Researcher: A binder must pay for stripping water from a site that mixes charged side chains, exposed backbone and greasy patches. How does an 83-residue minibinder manage that on the chemoreceptor glutamine deamidase CheD from Halobacteriovorax?

The target sequence is MVSSRIVRVNIGEVKVGRGEELLKATLGSCVGISFFDTINKKCALAHCLLPESHEGYGIGAKYVNQAVESLVALMKVRDRDQREFIVSYAGGANMMGQIKLDKNNEIGERNLSALKLILKKYHFRVKEFDSGKNYGRQMSIDCKTGEVEVTRLAS

The starting binder is MKVDYKKLRKDIKKLAKKNKDEKDMDKVVEKFKKFIKDAIKKLGLEDEDAEDFAEQQKEAAALELLEFNPNATEKTLDRLLED

The predicted pose of the binder on its target:
Amino acid sequence: MVSSRIVRVNIGEVKVGRGEELLKATLGSCVGISFFDTINKKCALAHCLLPESHEGYGIGAKYVNQAVESLVALMKVRDRDQREFIVSYAGGANMMGQIKLDKNNEIGERNLSALKLILKKYHFRVKEFDSGKNYGRQMSIDCKTGEVEVTRLAS
Amino acid sequence: MKVDYKKLRKDIKKLAKKNKDEKDMDKVVEKFKKFIKDAIKKLGLEDEDAEDFAEQQKEAAALELLEFNPNATEKTLDRLLED
Repeated sequence: MVSSRIVRVNIGEVKVGRGEELLKATLGSCVGISFFDTINKKCALAHCLLPESHEGYGIGAKYVNQAVESLVALMKVRDRDQREFIVSYAGGANMMGQIKLDKNNEIGERNLSALKLILKKYHFRVKEFDSGKNYGRQMSIDCKTGEVEVTRLAS
Repeated sequence: MKVDYKKLRKDIKKLAKKNKDEKDMDKVVEKFKKFIKDAIKKLGLEDEDAEDFAEQQKEAAALELLEFNPNATEKTLDRLLED
């Protein structure tokens, strides 16, 4: 069996893959967002740190709103039937526990909330994987099959 | 050796607070990168484990720096997340 070529997607990055590539991100309070083009067998994965920016332009994933715009551009969603795309997401953990509400304890929830609101403006086929809670995850997408795997990290 | 993530987060928070008034963001970023590199060495982490650990600690560092140092900017975050 031929092994997939693993491509790591670090915080703030968005990467596109196809064929034997497997895109992977390790998520704490960050959210991972994958796109799969079911027609052209092309995929992408974004690794987002913060919920929203009104300053940033350009391709990237530091912010959830930036990342979705970048994914839409990179996957050439414009003028396509959006139901041809599967969008999957995971992460958004509270890595400090929910003892006390402060800015850093809420960032995972804020990332997930921002993403959910943004995705409601589209007509993608959306799948939520293991999200929230208080543990880290590893998220991957197999660009040949579109299969997404999210596994809990040992701690 | 088991990783004590709660202690690591507390130490990162302390480092951010200690540098709350520092205006030289390159200096601050290098302090966080040194902290992370020293922790990787002490824990004996290698390869993918070291990369995963570094990403997790960079995430924590970015969040604490934004919380406590008003001089931190998007460029500061970019420098911290690199390498």

Modeller: Every structure and binding effect I describe is computed, not measured. Each design mutates the best binder so far, the parent.

Researcher: Would p.Glu74Asp, in helix 4, count as affinity maturation?

Modeller: Yes, predicted affinity improves, and this becomes the parent. Asp74 keeps the salt bridge and backbone hydrogen bond with target Lys62, and the hydrogen bond to target Tyr63. The shorter acid no longer sits close to target Glu55, which probably relieves repulsion.

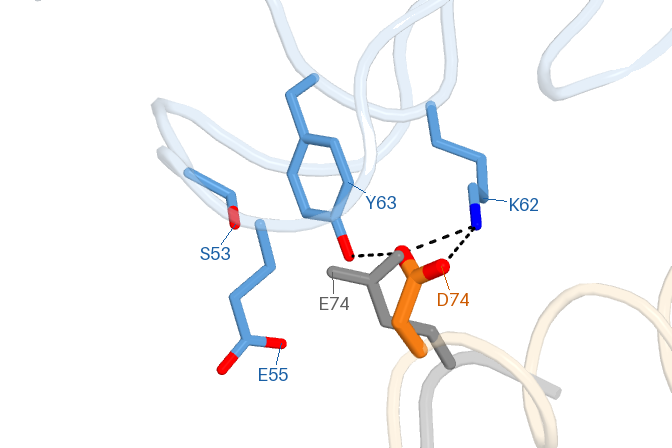
The mutation p.Glu74Asp, old side chain gray and new orange, with target Glu55, Lys62 and Tyr63 in blue. In every panel, a dashed line is a polar contact in that particular model; the description keeps to bonds found in a majority of the models.

Researcher: Does p.Asp74Val make the association less stable?

Modeller: Yes, it is predicted to be far less stable. Valine still touches target Lys62, but loses the salt bridge and hydrogen bonds, suggesting that nonpolar contact cannot replace them.

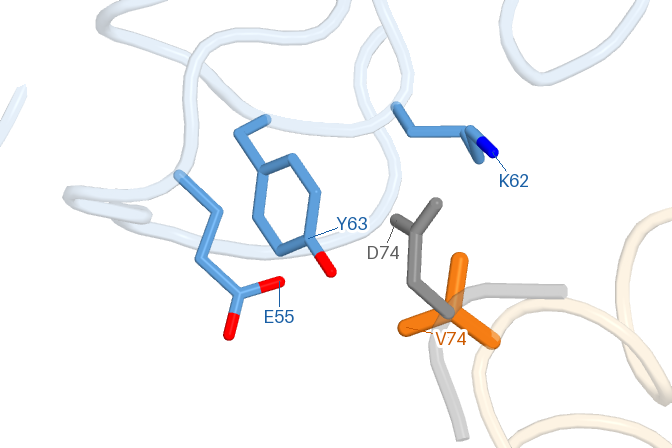
The mutation p.Asp74Val with target Glu55, Lys62 and Tyr63.

Researcher: Is the binder improved by p.Lys13Gln, in helix 1?

Modeller: It appears not; predicted binding hardly changes, so the parent stays. The salt bridge to target Asp102 disappears, implying that this pair adds little, as is common when water competes for charges.

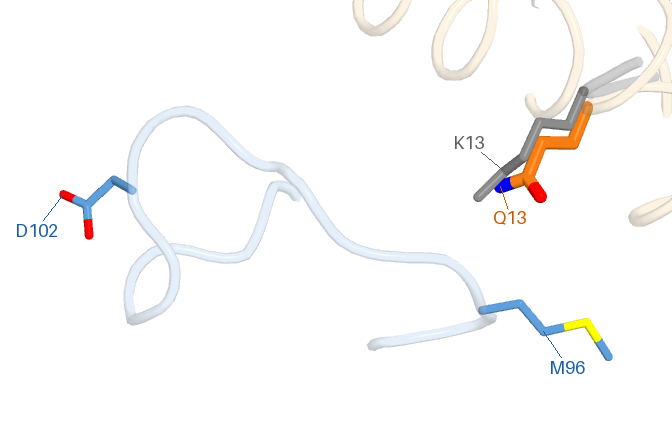
The mutation p.Lys13Gln with target Met96 and Asp102.

Researcher: Would p.Leu81Val, in helix 4, make it bind any differently?

Modeller: Yes, more weakly in the prediction. Leucine spans target Ile11 and Lys62, whereas valine reaches only Ile11. The extra length seems useful.

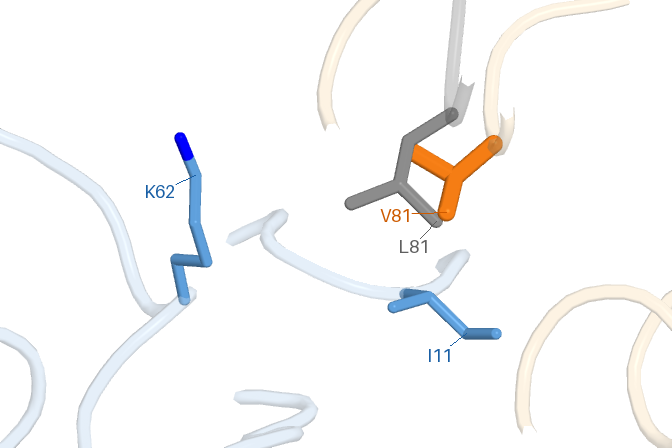
The mutation p.Leu81Val with target Ile11 and Lys62.

Researcher: Is p.Glu59Asp, in helix 3, expected to enhance or reduce affinity?

Modeller: It is expected to reduce it greatly. Glu59 lies against target Gly28 and Cys30 while hydrogen bonding to the side chain and backbone of target Ser29. Aspartate still hydrogen bonds to this loop but loses the snug fit, so charge alone is apparently insufficient.

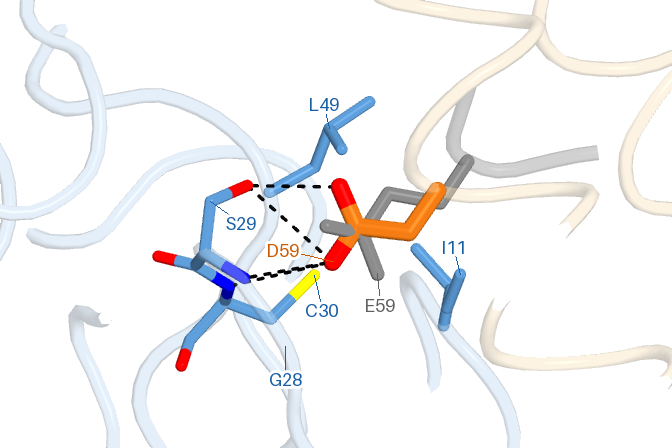
The mutation p.Glu59Asp with target Gly28, Ser29 and Cys30.

Researcher: Hypothetically, would p.Leu81Lys make binding worse or better?

Modeller: Far worse, as modelled. Lysine trades leucine's nonpolar contacts for a salt bridge with target Glu13 and a hydrogen bond to the backbone of target Ile11. Binder Glu55 also stops resting against that isoleucine. Despite gains elsewhere, the polar bonds seem not to repay the lost packing.

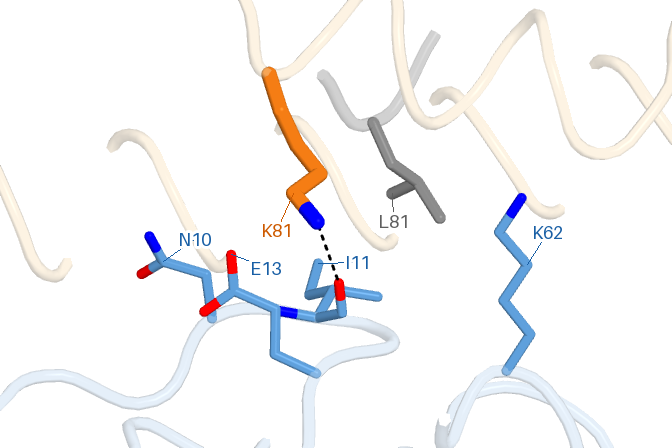
The mutation p.Leu81Lys with target Ile11, Glu13 and Lys62.

Researcher: Would p.Glu55Ile with p.Leu63Ser, both in helix 3, mature affinity?

Modeller: No, predicted affinity erodes sharply, and the binder cannot be placed reliably. In the parent, Glu55 hydrogen bonds to the backbone of target Ile11, and Leu63 meets target Ile107. Isoleucine's side chain cannot hydrogen bond and serine offers little nonpolar surface, so either could be responsible.

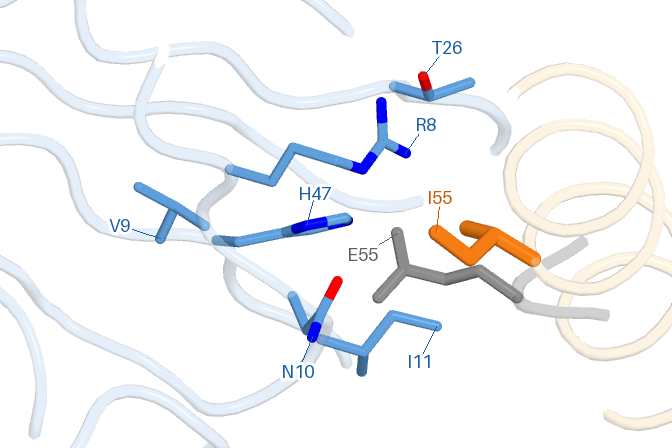
The mutation p.Glu55Ile with target Asn10 and Ile11.

Researcher: Do p.Glu51Gly and p.Glu59Pro together destabilize the association?

Modeller: Yes, severely in the prediction, leaving the bound arrangement uncertain. They remove the acids that engage target Arg8 and Ser29, respectively. Glycine and proline also tend to disrupt helices, so helix 3 itself may suffer.

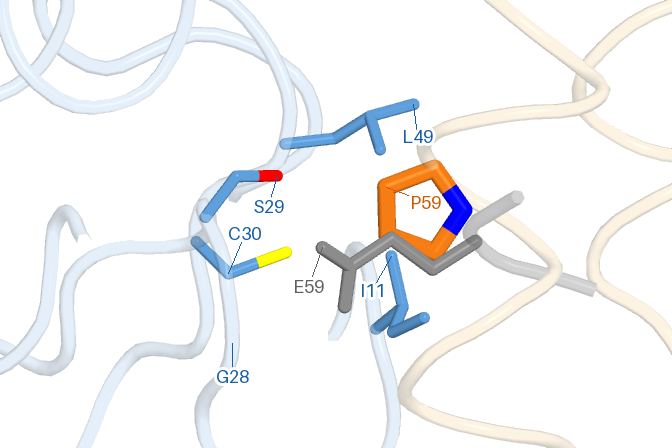
The mutation p.Glu59Pro with target Gly28, Ser29 and Cys30.

Researcher: Does pairing p.Glu55Asp with p.Leu81Ala improve the binder?

Modeller: It appears not; predicted binding worsens. Binder Asp55 leaves target Asn10 and Ile11 for target Arg8 and Thr26, while Ala81 touches only target Asn10. Both positions release Ile11, a plausible cost that I cannot divide between them.

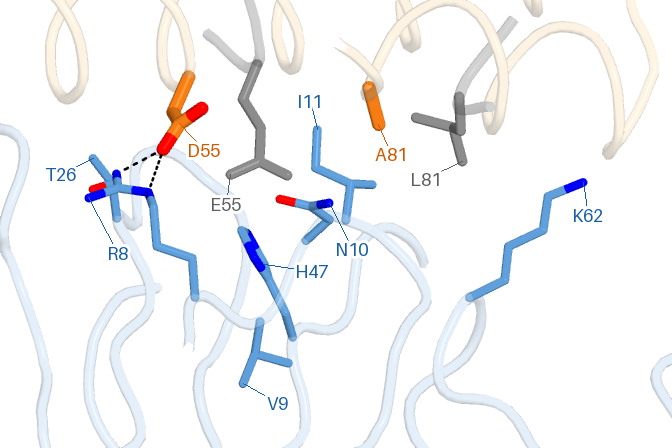
The mutations p.Glu55Asp and p.Leu81Ala with target Arg8, Asn10, Ile11 and Thr26.

Researcher: Would a design with p.Leu66Lys and p.Asp78Trp bind differently from the parent?

Modeller: Yes, far more weakly by prediction, with no dependable bound structure. The parent's Leu66, in helix 3, lies against target Leu50, and its Asp78, in helix 4, pairs with target Lys62. Charging a greasy contact could hurt, as could swapping the acid for a bulky ring.

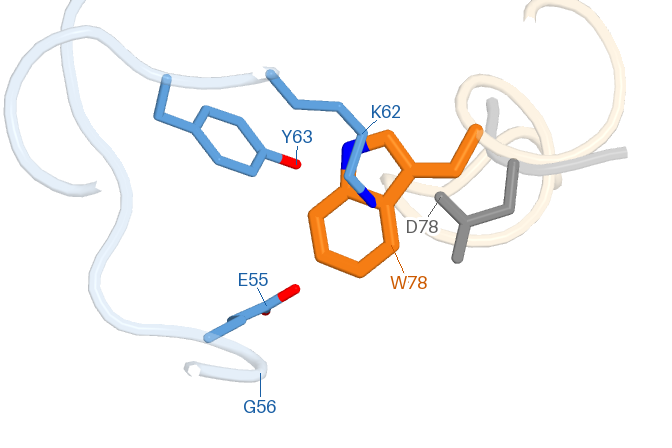
The mutation p.Asp78Trp, overlaid on the parent's pose, with target Lys62 and Tyr63.

Researcher: Should p.Glu55Gln with p.Gln56Met enhance affinity or reduce it?

Modeller: The pair is expected to enhance it, and both carry forward. Binder Gln55 keeps the contacts with target Asn10 and Ile11, including the backbone hydrogen bond, without a charge. Binder Gln56 only grazes the target, whereas Met56 settles against target Thr26 and Gly28. Easier burial of a neutral amide, added packing, or both may help.

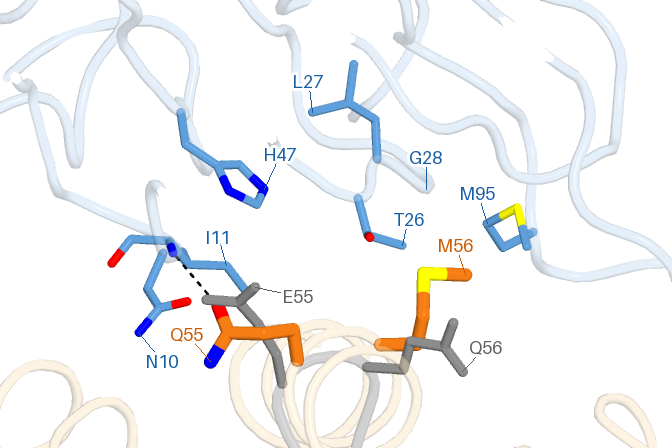
The mutations p.Glu55Gln and p.Gln56Met with target Asn10, Ile11, Thr26 and Gly28.

Researcher: Would p.Glu59Ile, hypothetically, make a worse binder or a better one?

Modeller: A much worse one, the prediction says, with no trustworthy placement. The parent's Glu59 hydrogen bonds to the backbone of target Gly28, Ser29 and Cys30. A branched hydrocarbon would presumably leave those groups unsatisfied.

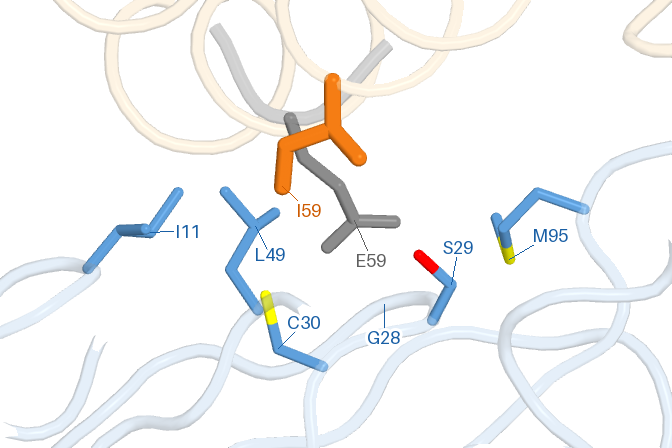
The mutation p.Glu59Ile with target Gly28, Ser29 and Cys30.

Researcher: Is p.Met25Leu, in helix 2, an affinity-maturing mutation?

Modeller: No, computed affinity stays about flat, and Met25 remains. Neither side chain makes lasting contact with the target.

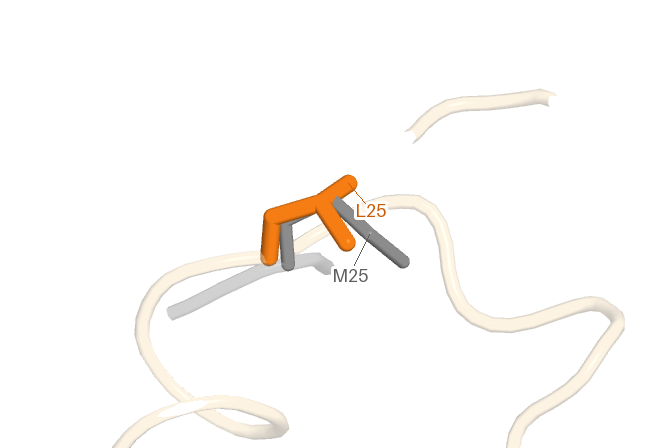
The mutation p.Met25Leu, with no target residue near enough to draw.

Researcher: Do p.Asp11Gln in helix 1 and p.Phe53Ala in helix 3 make the association less stable?

Modeller: No, it is predicted to become more stable, and this design becomes the parent. Neither position steadily touches the target before or after, so their contacts do not explain it. Elsewhere, binder Tyr5 and Asp52 gain contact with target Leu153, and binder Lys2 with target Ser155, while Glu59 loses target Leu49. The helices may settle differently, but neither mutation is tested alone.

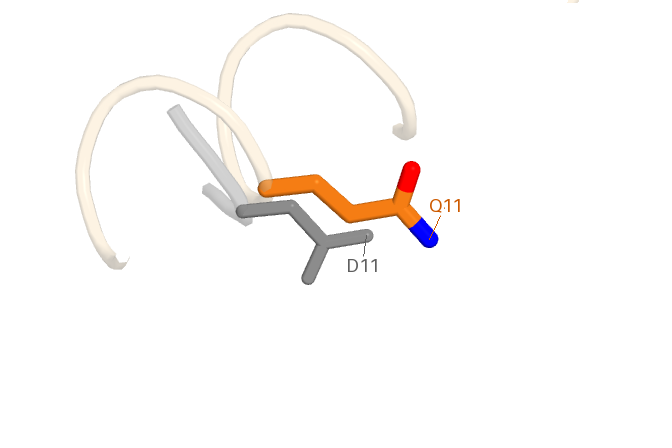
The mutation p.Asp11Gln, with no target residue near enough to draw.

Researcher: Is p.Glu64Arg, in helix 3, an improvement?

Modeller: Apparently not; modelled binding is much the same, and the parent stays. Arginine leans on target Met96, which glutamate only brushes. However, binder Met56 loses target Met95 and binder Glu59 loses a hydrogen bond to target Ser29, so gains and losses may cancel.

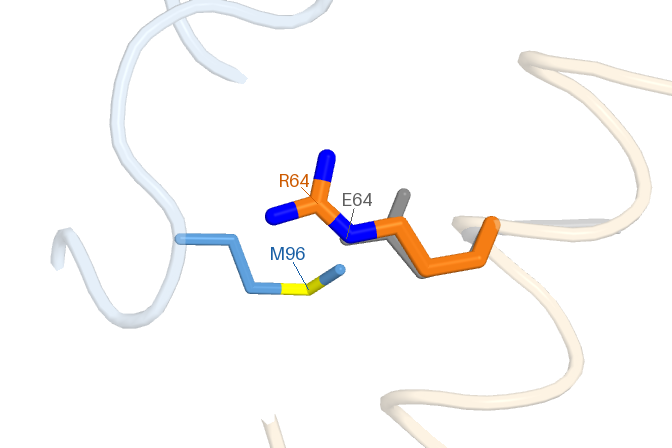
The mutation p.Glu64Arg with target Met96.

Researcher: Would p.Asp52Lys with p.Met56Thr alter binding?

Modeller: Yes, predicted binding is far weaker, and no clear docking emerges. The parent's Asp52 pairs with target Arg8 and hydrogen bonds to target Thr26 and Gln138. Lysine could repel that arginine, while threonine probably lacks methionine's reach across target Thr26, Gly28, Met95 and Leu153.

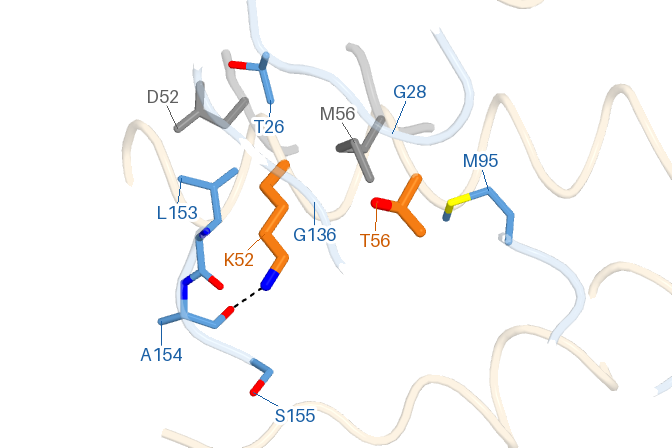
The mutations p.Asp52Lys and p.Met56Thr with target Thr26, Gly28, Met95 and Leu153.

Researcher: Is p.Glu59Met with p.Asp74Glu expected to raise or lower affinity?

Modeller: It is expected to lower it greatly. Methionine still fits against target Gly28 and Cys30 but forms none of glutamate's hydrogen bonds. Binder Glu74 again approaches the like charge of target Glu55. Both probably contribute.

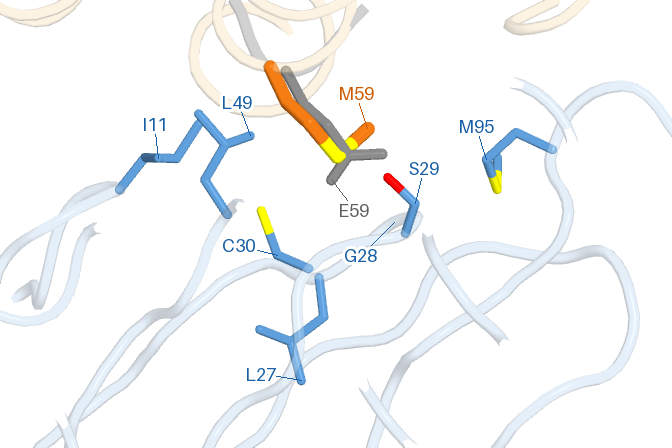
The mutation p.Glu59Met with target Gly28, Ser29 and Cys30.

Researcher: Would p.Lys6Glu, in helix 1, make binding worse or better?

Modeller: Neither, by prediction, so Lys6 stays. Neither residue holds a target contact, which may explain why reversing the charge is tolerated.

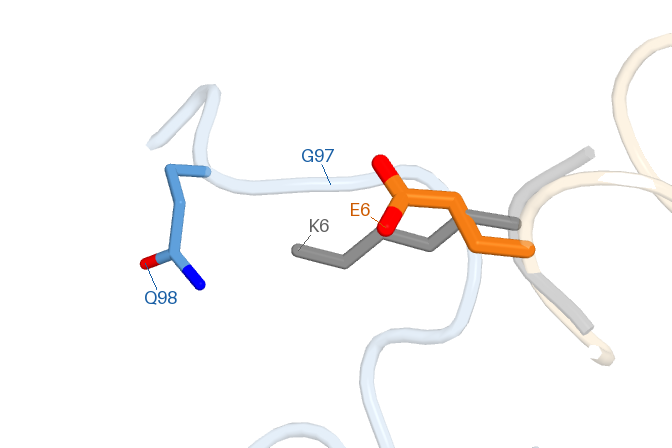
The mutation p.Lys6Glu with target Gly97 and Gln98.

Researcher: Would p.Lys2Met with p.Lys58Arg mature affinity?

Modeller: No, predicted affinity is essentially level, and neither is kept. Binder position 2, in a loop, touches target Ser155 either way, and position 58, in helix 3, still only skims target Ile11.

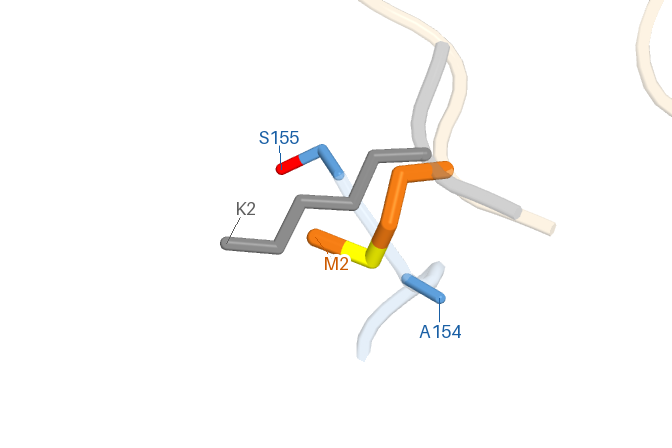
The mutation p.Lys2Met with target Ala154 and Ser155.

Researcher: Which design is best overall?

Modeller: The one carrying p.Asp11Gln, p.Phe53Ala, p.Glu55Gln, p.Gln56Met and p.Glu74Asp. It is predicted to bind far better than the start, with a confidently modelled interface.

Its sequence is MKVDYKKLRKQIKKLAKKNKDEKDMDKVVEKFKKFIKDAIKKLGLEDEDAEDAAQMQKEAAALELLEFNPNATDKTLDRLLED

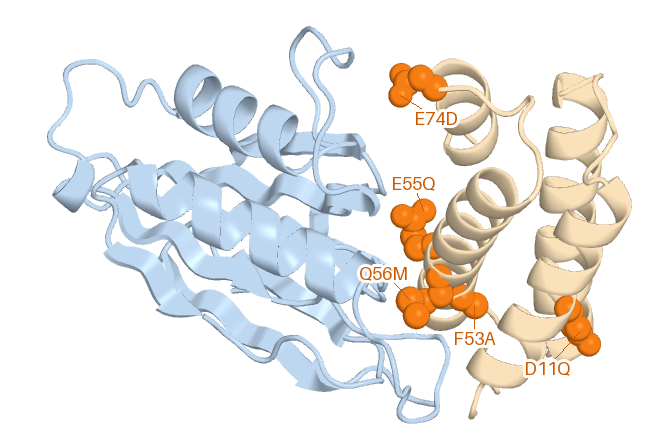
The final complex, target pale blue and binder pale orange, with side chains that differ from the start as orange spheres.

Researcher: What does this target want from a binder?

Modeller: The predictions favor an interface carried by helices 3 and 4. Binder position 59 wants glutamate, combining reach with hydrogen bonds to the target's Gly28 to Cys30 loop. Position 74 prefers aspartate, engaging target Lys62 and Tyr63 while avoiding target Glu55, and position 81 prefers leucine against target Ile11.

Paired mutations give less certain support for binder acids at 51 and 52 facing target Arg8 and at 78 facing target Lys62, glutamine at 55, methionine at 56, and leucines at 63 and 66. The predictions argue against shortening binder residues 59 or 81, replacing the acids at 59 or 74 with nonpolar groups, putting lysine into greasy contacts, and probably placing helix breakers in helix 3.